# Nanobody substitutions against ribosome recycling factor from Rubritalea

A phenylalanine stands among aspartates and glutamates on a helical surface of ribosome recycling factor from Rubritalea, the target of this nanobody design series.

Target sequence: MEPTSVLEEIEMTMEAAIEHMGVEFGSVRTGKASPSLVENVVVDVKSYGSKMKLRELAVITTPEPRQIMIQPYDASTVEDIDRGIREAQLGFNPVNEGKTLRLPIPELTEERRQEMVKRVKSISEDIKVRLRGCRKDGMDSGKKMKAENVLTEDSLRDFEAEVQEITNKYTKQVDEATASKEAEVMTV

Starting nanobody sequence: QVQLQESGGGLVQAGDSLRLSCAASGRTDSIRVMGWFRQAPGKEREFVAASRFLTRYADSVKGRFTISRNNAKNTVYLQMNSLKPEDTAVYYCVASDERGETSEENLAEADYWGQGTQVTVSS

Backbone model:
């Protein structure tokens, strides 16, 4: 057991927790348009005789905060794409503009915004619990290494300071990402 | 009280190496973090390197500079290889007690600062 390797593992584990939080935050809907809302919609393209993801059929952009624009590579697929989005039951009503589709994204109600904020806070707290567990494992590893004479009393104190500093770094990242996501959810 | 005295600065050509030293005196038993900042003419002080358990470096010096310590002499060193004109600056030794952190933001408020040593790199 080498102290530098333990510190690197702690940092890697905390980084993985932040990545997991990002995935969980991605599942929390906001009132803002994003290609991710529809890019994985499965479209039954009758002329091709196959089912394809919307991302494979169109350029998906967000020209305005509450609108998605879908520009099919092949204009003949516009009606199939329209149908696929409606069948996905995501609550969107596409507007067919001939060669493109526009997808208005309705605002969340105040009640639903509050529900989403509660979800964001819950995810954040779960991640913080994971960070605290990782910190404790690091501190315990330090004590074990001191007992095994890998660390001295002085180097153990330095090791523990490094563990705490890493923990503070990632806790700050959690707090910042949480505040940012809450602001996105509350934006009208 | 802790006093920090830098030495080893000078005028060198691009591509040369230089080694800075910083000797700490006084009540040095409380020092846990030592490091280096630098200040080029007309610019703000910027972080260079720090040492506690881990060593940390500014991106601009990674792979070229190495910080090391000799605890018996209460001395920290900065080995500067492959020097560039952009490295021209006054280099300051810094130290902080166990409550200090190695992050550049926190070390900028370190308890103790040396007077600095000039490094000039000509092309």
């Amino acid at each position: 057991m080498e102290p530098t390797s333990v510190l690197e593992e702690i940092e890697m584990t905390m980084e993985a927790a932040i990545e997991h939080m990002g995935v969980e935050f991605g599942s929390v809907r906001t009132g803002k348009a994003s290609p991710s809302l529809v890019e994985n919609v499965v479209v039954d393209v009758k002329s091709y005789g196959s089912k394809m993801k919307l991302r494979e059929l169109a350029v998906i952009t967000t020209p305005e905060p509450r609108q998605i624009m879908i520009q099919p590579y092949d204009a003949s697929t516009v009606e199939d794409i329209d149908r696929g989005i409606r069948e996905a039951q995501l609550g969107f009503n596409p507007v067919n503009e001939g060669k493109t589709l526009r997808l208005p994204i309705p605002e969340l109600t105040e009640e639903r915004r509050q529900e989403m904020v509660k979800r964001v806070k819950s995810i954040s707290e779960d991640i913080k619990v994971r960070l605290r567990g990782c910190r404790k494992d690091g501190m315990d590893s330090g004590k074990k290494m001191k007992a095994e004479n890998v660390l001295t009393e002085d180097s153990l104190r330095d090791f523990e300071a490094e563990v705490q500093e890493i923990t503070n770094k990632y806790t700050k990242q959690v707090d910042e990402a949480t505040a940012s996501k809450e602001a996105e959810v509350m934006t009208v | 009280q802790v006093q920090l005295q830098e030495s080893g600065g000078g005028l060198v050509q691009a591509g040369d190496s230089l080694r800075l030293s910083c000797a700490a005196s006084g009540r040095t038993d409380s020092i846990r973090v030592m490091g280096w900042f630098r200040q080029a003419p007309g610019k703000e002080r910027e972080f260079v390197a720090a040492s506690r358990f881990l060593t940390r470096y500014a991106d601009s010096v990674k792979g070229r500079f190495t910080i090391s310590r000799n605890n018996a002499k209460n001395t920290v060193y900065l080995q500067m290889n492959s020097l560039k004109p952009e490295d021209t600056a006054v280099y300051y030794c810094v130290a902080s007690d166990e409550r200090g952190e190695t992050s550049e933001e926190n070390l900028a408020e370190a308890d103790y600062w040396g007077q600095g040593t000039q490094v000039t790199v000509s092309s």

All structures and binding outcomes are computed, with each outcome judged from a predicted interface rather than measured. Numbering is sequential along each chain, not by an antibody scheme. Each variant is built on the running best and compared with it, beginning with the starting nanobody, which has no reliably placed binding mode.

## Arg32Tyr + Thr102Arg

This variant is predicted to be deleterious. It removes a positive charge from the binder's CDR1 and adds one to CDR3. Neither it nor its parent docks convincingly, so no contacts are available to explain the difference.

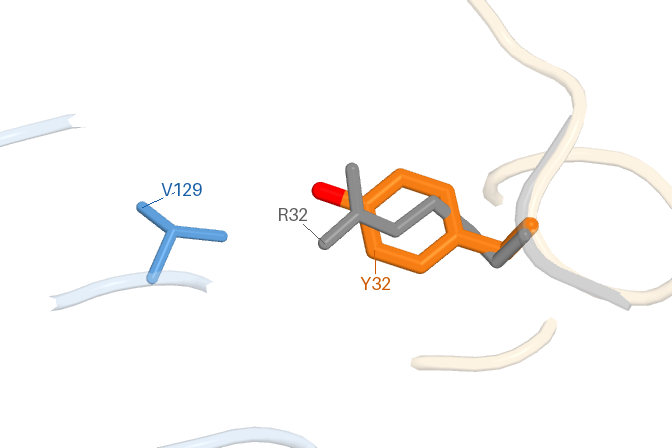
Arg32Tyr near target Val129, with the old binder laid onto the new pose, the old side chain in gray, the new in orange and the target in blue. In every panel, a dashed line is a polar contact in that particular model; the discussion ignores those that don't recur across predictions.

## Arg32Lys + Ser103Ala

A deleterious effect is predicted for this pair. Lysine keeps the CDR1 charge, while alanine removes a CDR3 hydroxyl. The binder's placement stays uncertain, leaving the cause open, and the starting design remains the running best.

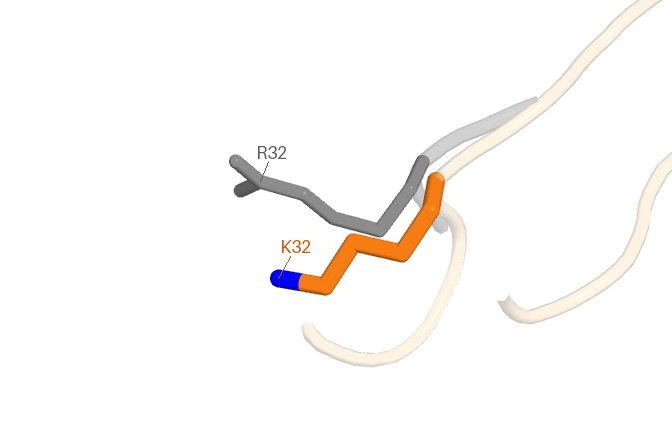
Arg32Lys with the old binder laid onto the new pose and no target residue close enough to draw.

## Thr102Ser + Ser103Ala

These CDR3 substitutions are predicted to be beneficial, and both are carried forward. A defined complex now emerges, in which binder Ser102 grazes target Glu165 and the backbone of binder Ala103 hydrogen bonds to it. Smaller side chains may let the loop approach the helix, although Ser103Ala also occurs in the preceding variant and cannot be credited alone.

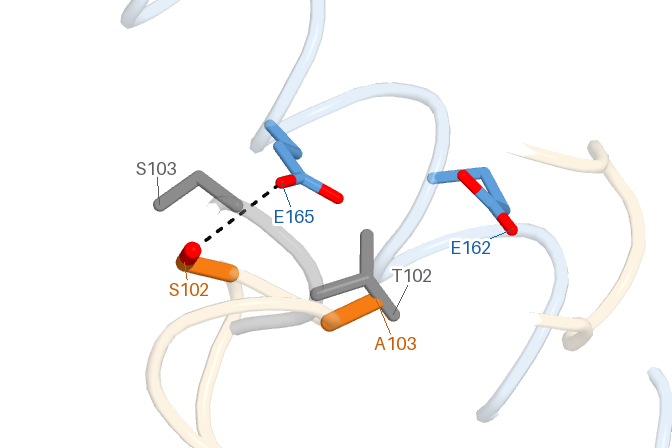
Thr102Ser + Ser103Ala beside target Glu162 and Glu165.

## Val33Ile + Arg99Ser + Glu101Gly

The combination is predicted to stabilize the complex greatly and becomes the running best. In CDR3, binder Arg99 lies against target Arg157, bringing like charges together, whereas its replacement, Ser99, hydrogen bonds to target Asp158. Binder Gly101 gives up the glutamate's packing on target Gln164 and hydrogen bond to Asn168, and only brushes Ala161 and Glu165. Binder Ser102 now rests against target Glu165, while CDR1 position 33 makes no persistent contact before or after.

Relief of repulsion plausibly contributes, both at target Arg157 and by withdrawing a carboxylate from an acidic surface. The individual effects are not separated.

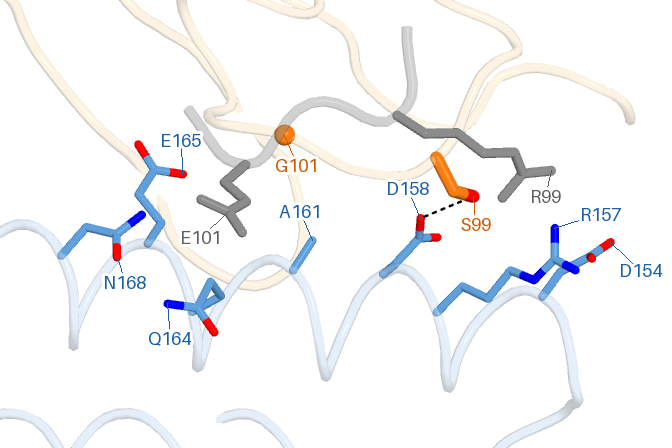
Arg99Ser + Glu101Gly with target residues including Arg157, Asp158, Gln164, Glu165 and Asn168.

## Phe53Tyr + Glu98Lys + Glu104Arg

The prediction for this variant is beneficial, and all three substitutions are retained. In CDR2, binder Tyr53 keeps the phenylalanine's packing on target Pro3, Leu7, Asp158, Phe159 and Glu162 and its backbone hydrogen bond to Glu162, but no longer touches Leu151 or Ser155. In CDR3, Lys98 gains a marginal contact with target Asp158, and position 104 still has no consistent partner.

Nearby contacts rearrange. Binder Ser99 trades its hydrogen bond to target Asp158 for one to Arg157 and packs against Asp154, while the binder Gly100 backbone bonds to Asp158. Binder Arg56 and Ser102 lose their packing on target Glu165. The two charge reversals may suit the acidic site through longer-range attraction, but their share cannot be distinguished from the tyrosine's.

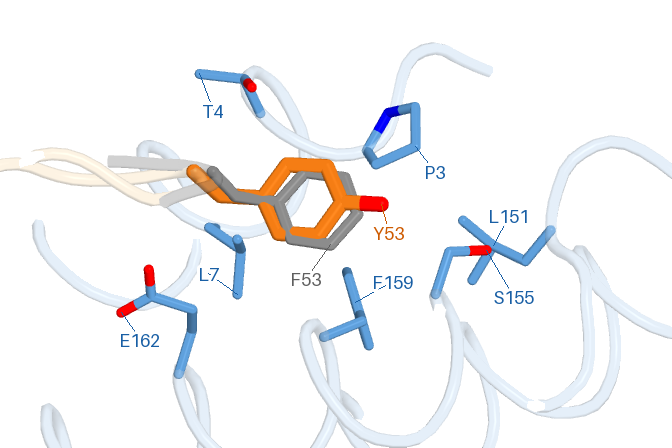
Phe53Tyr among target residues including Pro3, Leu7, Leu151, Ser155, Phe159 and Glu162.

## Arg32Leu + Leu54Ile + Ser99Lys

This set is predicted to be strongly deleterious, and no credible docking survives. In the running best, binder Arg32 lies against target Asp154 and forms a salt bridge with Asp158, which leucine cannot reproduce. Lys99 would return a positive charge to the vicinity of target Arg157. Isoleucine also changes the shape of CDR2 position 54, where leucine contacts target Leu7, Glu162 and Ile166.

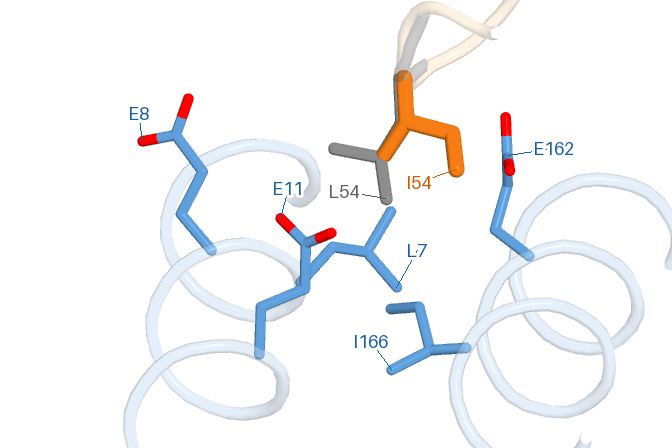
Leu54Ile laid onto the earlier design's pose, near target Leu7, Glu162 and Ile166.

## Arg32Lys + Tyr53Ser + Ser102Gly

Marked destabilization of the complex is predicted, and the binding mode becomes uncertain. Serine removes the binder ring that covers target Pro3, Leu7 and Phe159, probably a substantial cost. Lysine preserves the charge at binder position 32, but may not match arginine's geometry against target Asp158. Binder Ser102 has only a glancing contact with target Glu165 to lose, although glycine could loosen the loop.

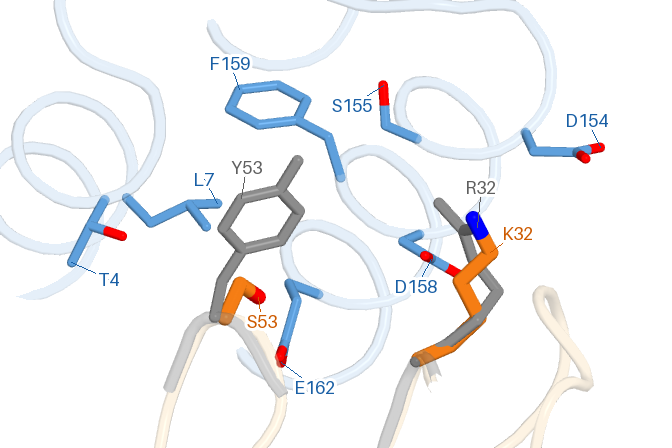
Arg32Lys + Tyr53Ser laid onto the earlier design's pose, with target Leu7, Asp154, Asp158, Phe159 and Glu162.

## Arg32Gln + Ser99Lys + Gly100His

The predicted effect is severely deleterious, with no dependable placement of the binder. Neutral Gln32 cannot maintain the salt bridge to target Asp158, and Lys99 again risks repulsion from target Arg157. Histidine adds bulk where the binder Gly100 backbone approaches target Asp158 closely enough to hydrogen bond. Any of these could disturb this end of the interface.

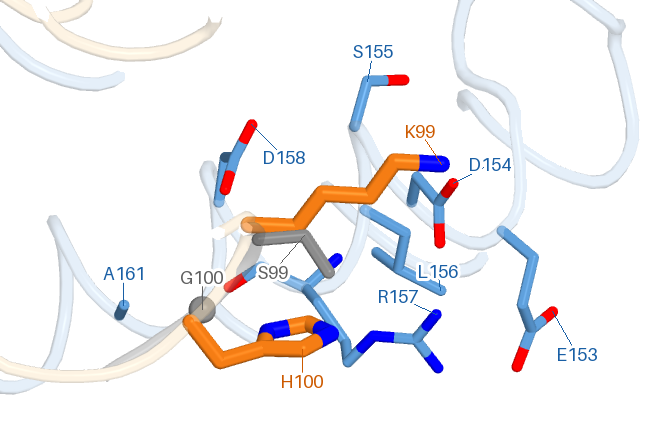
Ser99Lys + Gly100His laid onto the earlier design's pose, near target Asp154, Arg157, Asp158 and Ala161.

## Arg32His + Arg52Leu + Ser102Arg

Together these substitutions are predicted to destabilize the complex greatly. Binder Arg52, in CDR2, lies along target Asp158 and Glu162 and forms salt bridges with Glu162 and Glu165. Leucine cannot pair with those carboxylates, and the mostly neutral His32 is a poor substitute for arginine at target Asp158. The variant has no well-defined pose, suggesting that a new arginine in CDR3 does not compensate for those removed.

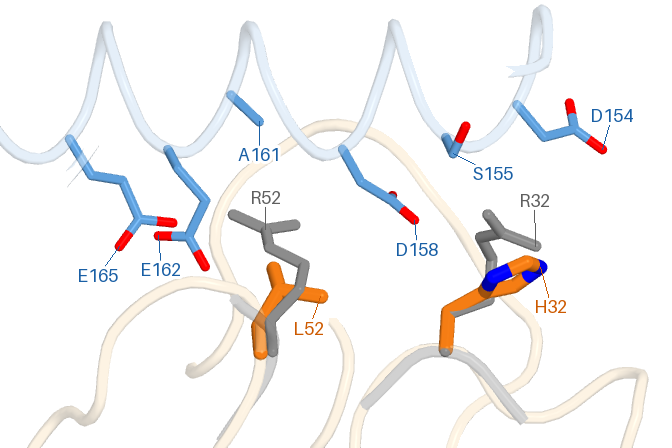
Arg32His + Arg52Leu laid onto the earlier design's pose, with target Asp154, Asp158, Glu162 and Glu165.

## Tyr53Phe + Leu54Ile

This CDR2 pair is predicted to be deleterious. Both binder residues keep their packing partners and their backbone hydrogen bonds to target Glu162, so the contacts do not account for the decline. The missing hydroxyl or the altered branching could matter in subtler ways.

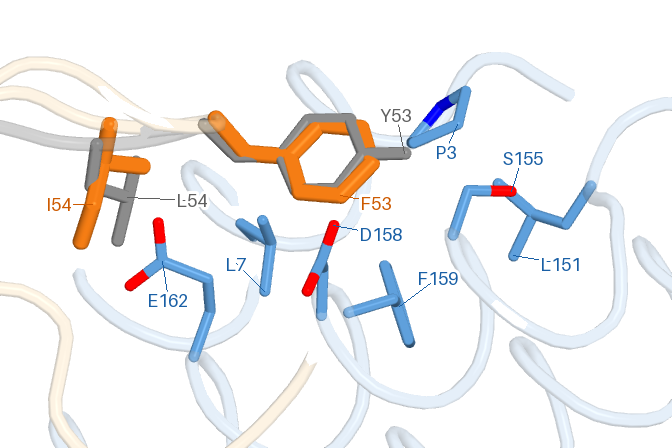
Tyr53Phe + Leu54Ile with target residues including Pro3, Leu7, Asp158, Phe159 and Glu162.

## Tyr53Val + Ala103Leu

These changes are predicted to destabilize the complex. Binder Val53 still touches target Leu7, Asp158 and Glu162, but no longer reaches Pro3 or Phe159. Binder Arg32 also loses its packing on target Asp158, and binder Leu54 its packing on Ile166. The backbone hydrogen bonds from binder positions 53 and 103 persist, and Leu103 adds no contact. Reduced coverage of the nonpolar patch is a likely explanation.

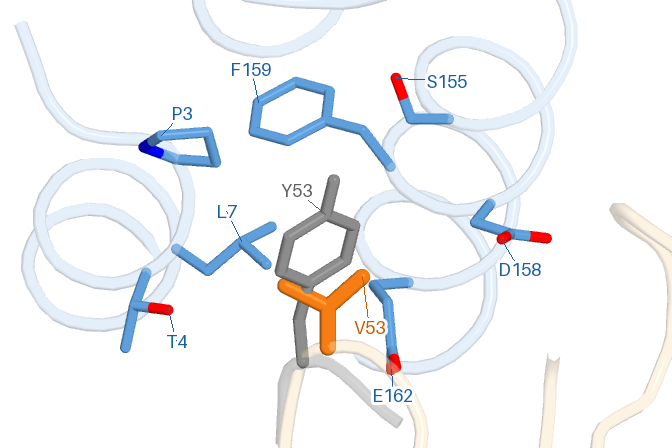
Tyr53Val with target residues including Pro3, Leu7, Asp158, Phe159 and Glu162.

## Tyr53Phe + Leu54Pro

A strongly deleterious outcome is predicted, and the binder can no longer be placed reliably. Proline restricts the loop and lacks the amide hydrogen with which binder Leu54 can bond to target Glu162. It would also reach less far toward target Leu7 and Ile166. Because Tyr53Phe + Leu54Ile retains its pose, proline is the probable cause of the additional damage.

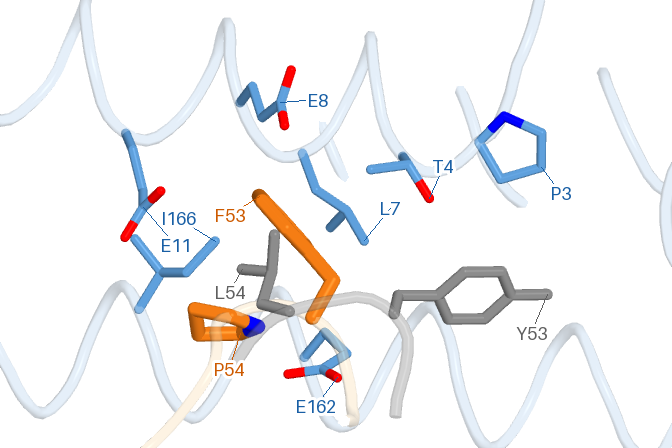
Tyr53Phe + Leu54Pro laid onto the earlier design's pose, near target Pro3, Leu7, Glu162 and Ile166.

## Tyr53His + Arg56Tyr

This pair is predicted to destabilize the complex substantially, leaving its arrangement unresolved. Histidine offers a smaller, more polar ring to the patch around target Leu7 and Phe159. Tyrosine removes the charge with which binder Arg56, also in CDR2, forms salt bridges to target Glu162 and Glu165. Packing and charge pairing may therefore suffer together.

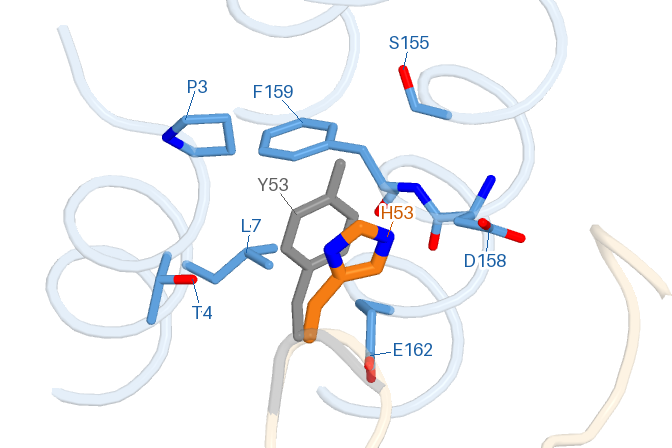
Tyr53His laid onto the earlier design's pose, with target Pro3, Leu7, Asp158, Phe159 and Glu162.

## Tyr53Glu + Gly100His

The variant is predicted to be highly deleterious and yields no trustworthy pose. Binder Glu53 would put a carboxylate on nonpolar surface flanked by target Asp158 and Glu162, exchanging aromatic packing for likely repulsion. His100 may again crowd the binder backbone's approach to target Asp158.

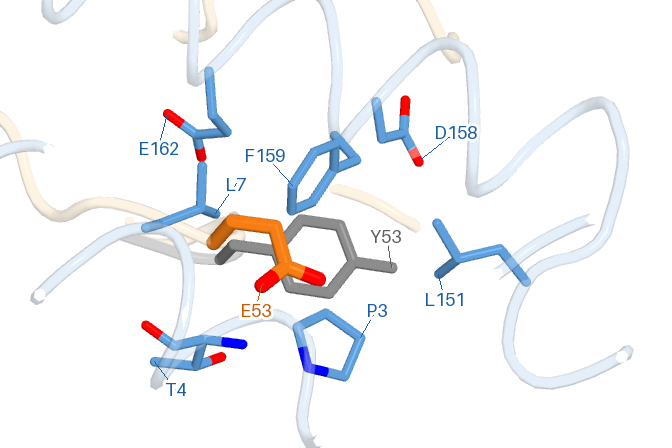
Tyr53Glu laid onto the earlier design's pose, near target Leu7, Asp158, Phe159 and Glu162.

## Leu54Ile + Arg56Tyr + Gly101Tyr

A large destabilization is predicted, although the binder remains docked. Binder Tyr56 packs against target Glu162 and Glu165 and hydrogen bonds to Glu162, but the arginine's salt bridges are gone. Binder Ile54 keeps its backbone bond and its contact with target Ile166, while losing its packing on Leu7 and Glu162. Despite its size, binder Tyr101 only skims target Ala161. The result suggests that neutral contacts replace charge pairing poorly here, though the other substitutions may share the cost.

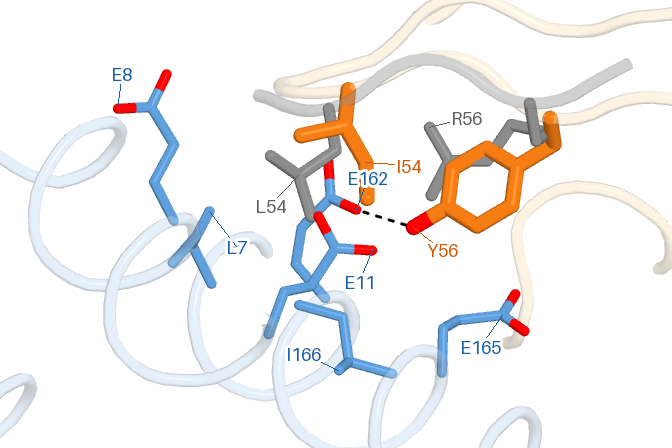
Leu54Ile + Arg56Tyr with target residues including Leu7, Glu162, Glu165 and Ile166.

## Leu54Gly + Ser99Arg

These substitutions are predicted to be strongly deleterious, and a defined binding mode is lost. Glycine removes the binder side chain that meets target Leu7 and Ile166. Arg99 replaces the serine that hydrogen bonds to target Arg157 and probably restores the earlier clash of like charges.

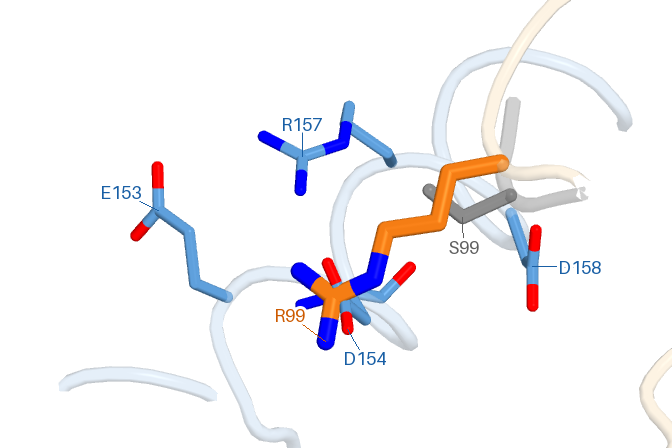
Ser99Arg laid onto the earlier design's pose, near target Glu153, Asp154, Arg157 and Asp158.

## The final design and the site's preferences

The best design overall is the one produced by Phe53Tyr + Glu98Lys + Glu104Arg, which also carries Val33Ile, Arg99Ser, Glu101Gly, Thr102Ser and Ser103Ala. It is predicted to bind far better than the starting nanobody, through a confidently modelled interface.

Final nanobody sequence: QVQLQESGGGLVQAGDSLRLSCAASGRTDSIRIMGWFRQAPGKEREFVAASRYLTRYADSVKGRFTISRNNAKNTVYLQMNSLKPEDTAVYYCVASDKSGGSARENLAEADYWGQGTQVTVSS

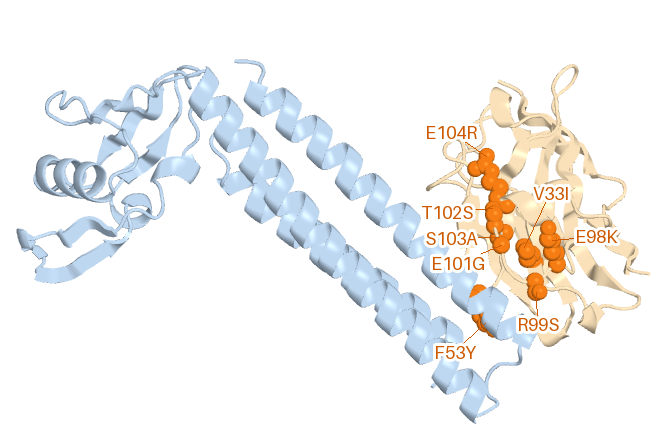
The whole final complex, with the target in pale blue, the binder in pale orange and side chains that differ from the start as orange spheres.

Every variant combines substitutions, so preferences at single positions are inferences. The predictions favor a binder that covers the target's nonpolar patch and pairs with the acids beside it. Tyrosine at binder position 53 covers target Pro3, Leu7 and Phe159, leucine at 54 meets Leu7 and Ile166, and both backbones hydrogen bond to Glu162. Arginine is favored at binder position 32 for target Asp158, and at 52 and 56 for Glu162 and Glu165. In CDR3, the favored arrangement has small residues from 99 to 103, with binder Ser99 bonding to target Arg157 and the backbones of Gly100 and Ala103 bonding to target Asp158 and Glu165, respectively.

The predictions disfavor replacing the salt-bridging arginines, putting a smaller or acidic residue at binder position 53, introducing isoleucine, proline or glycine at 54, and adding bulk at 100. Positive charge appears to suit this acidic site in general, but is best avoided at binder position 99, which faces target Arg157.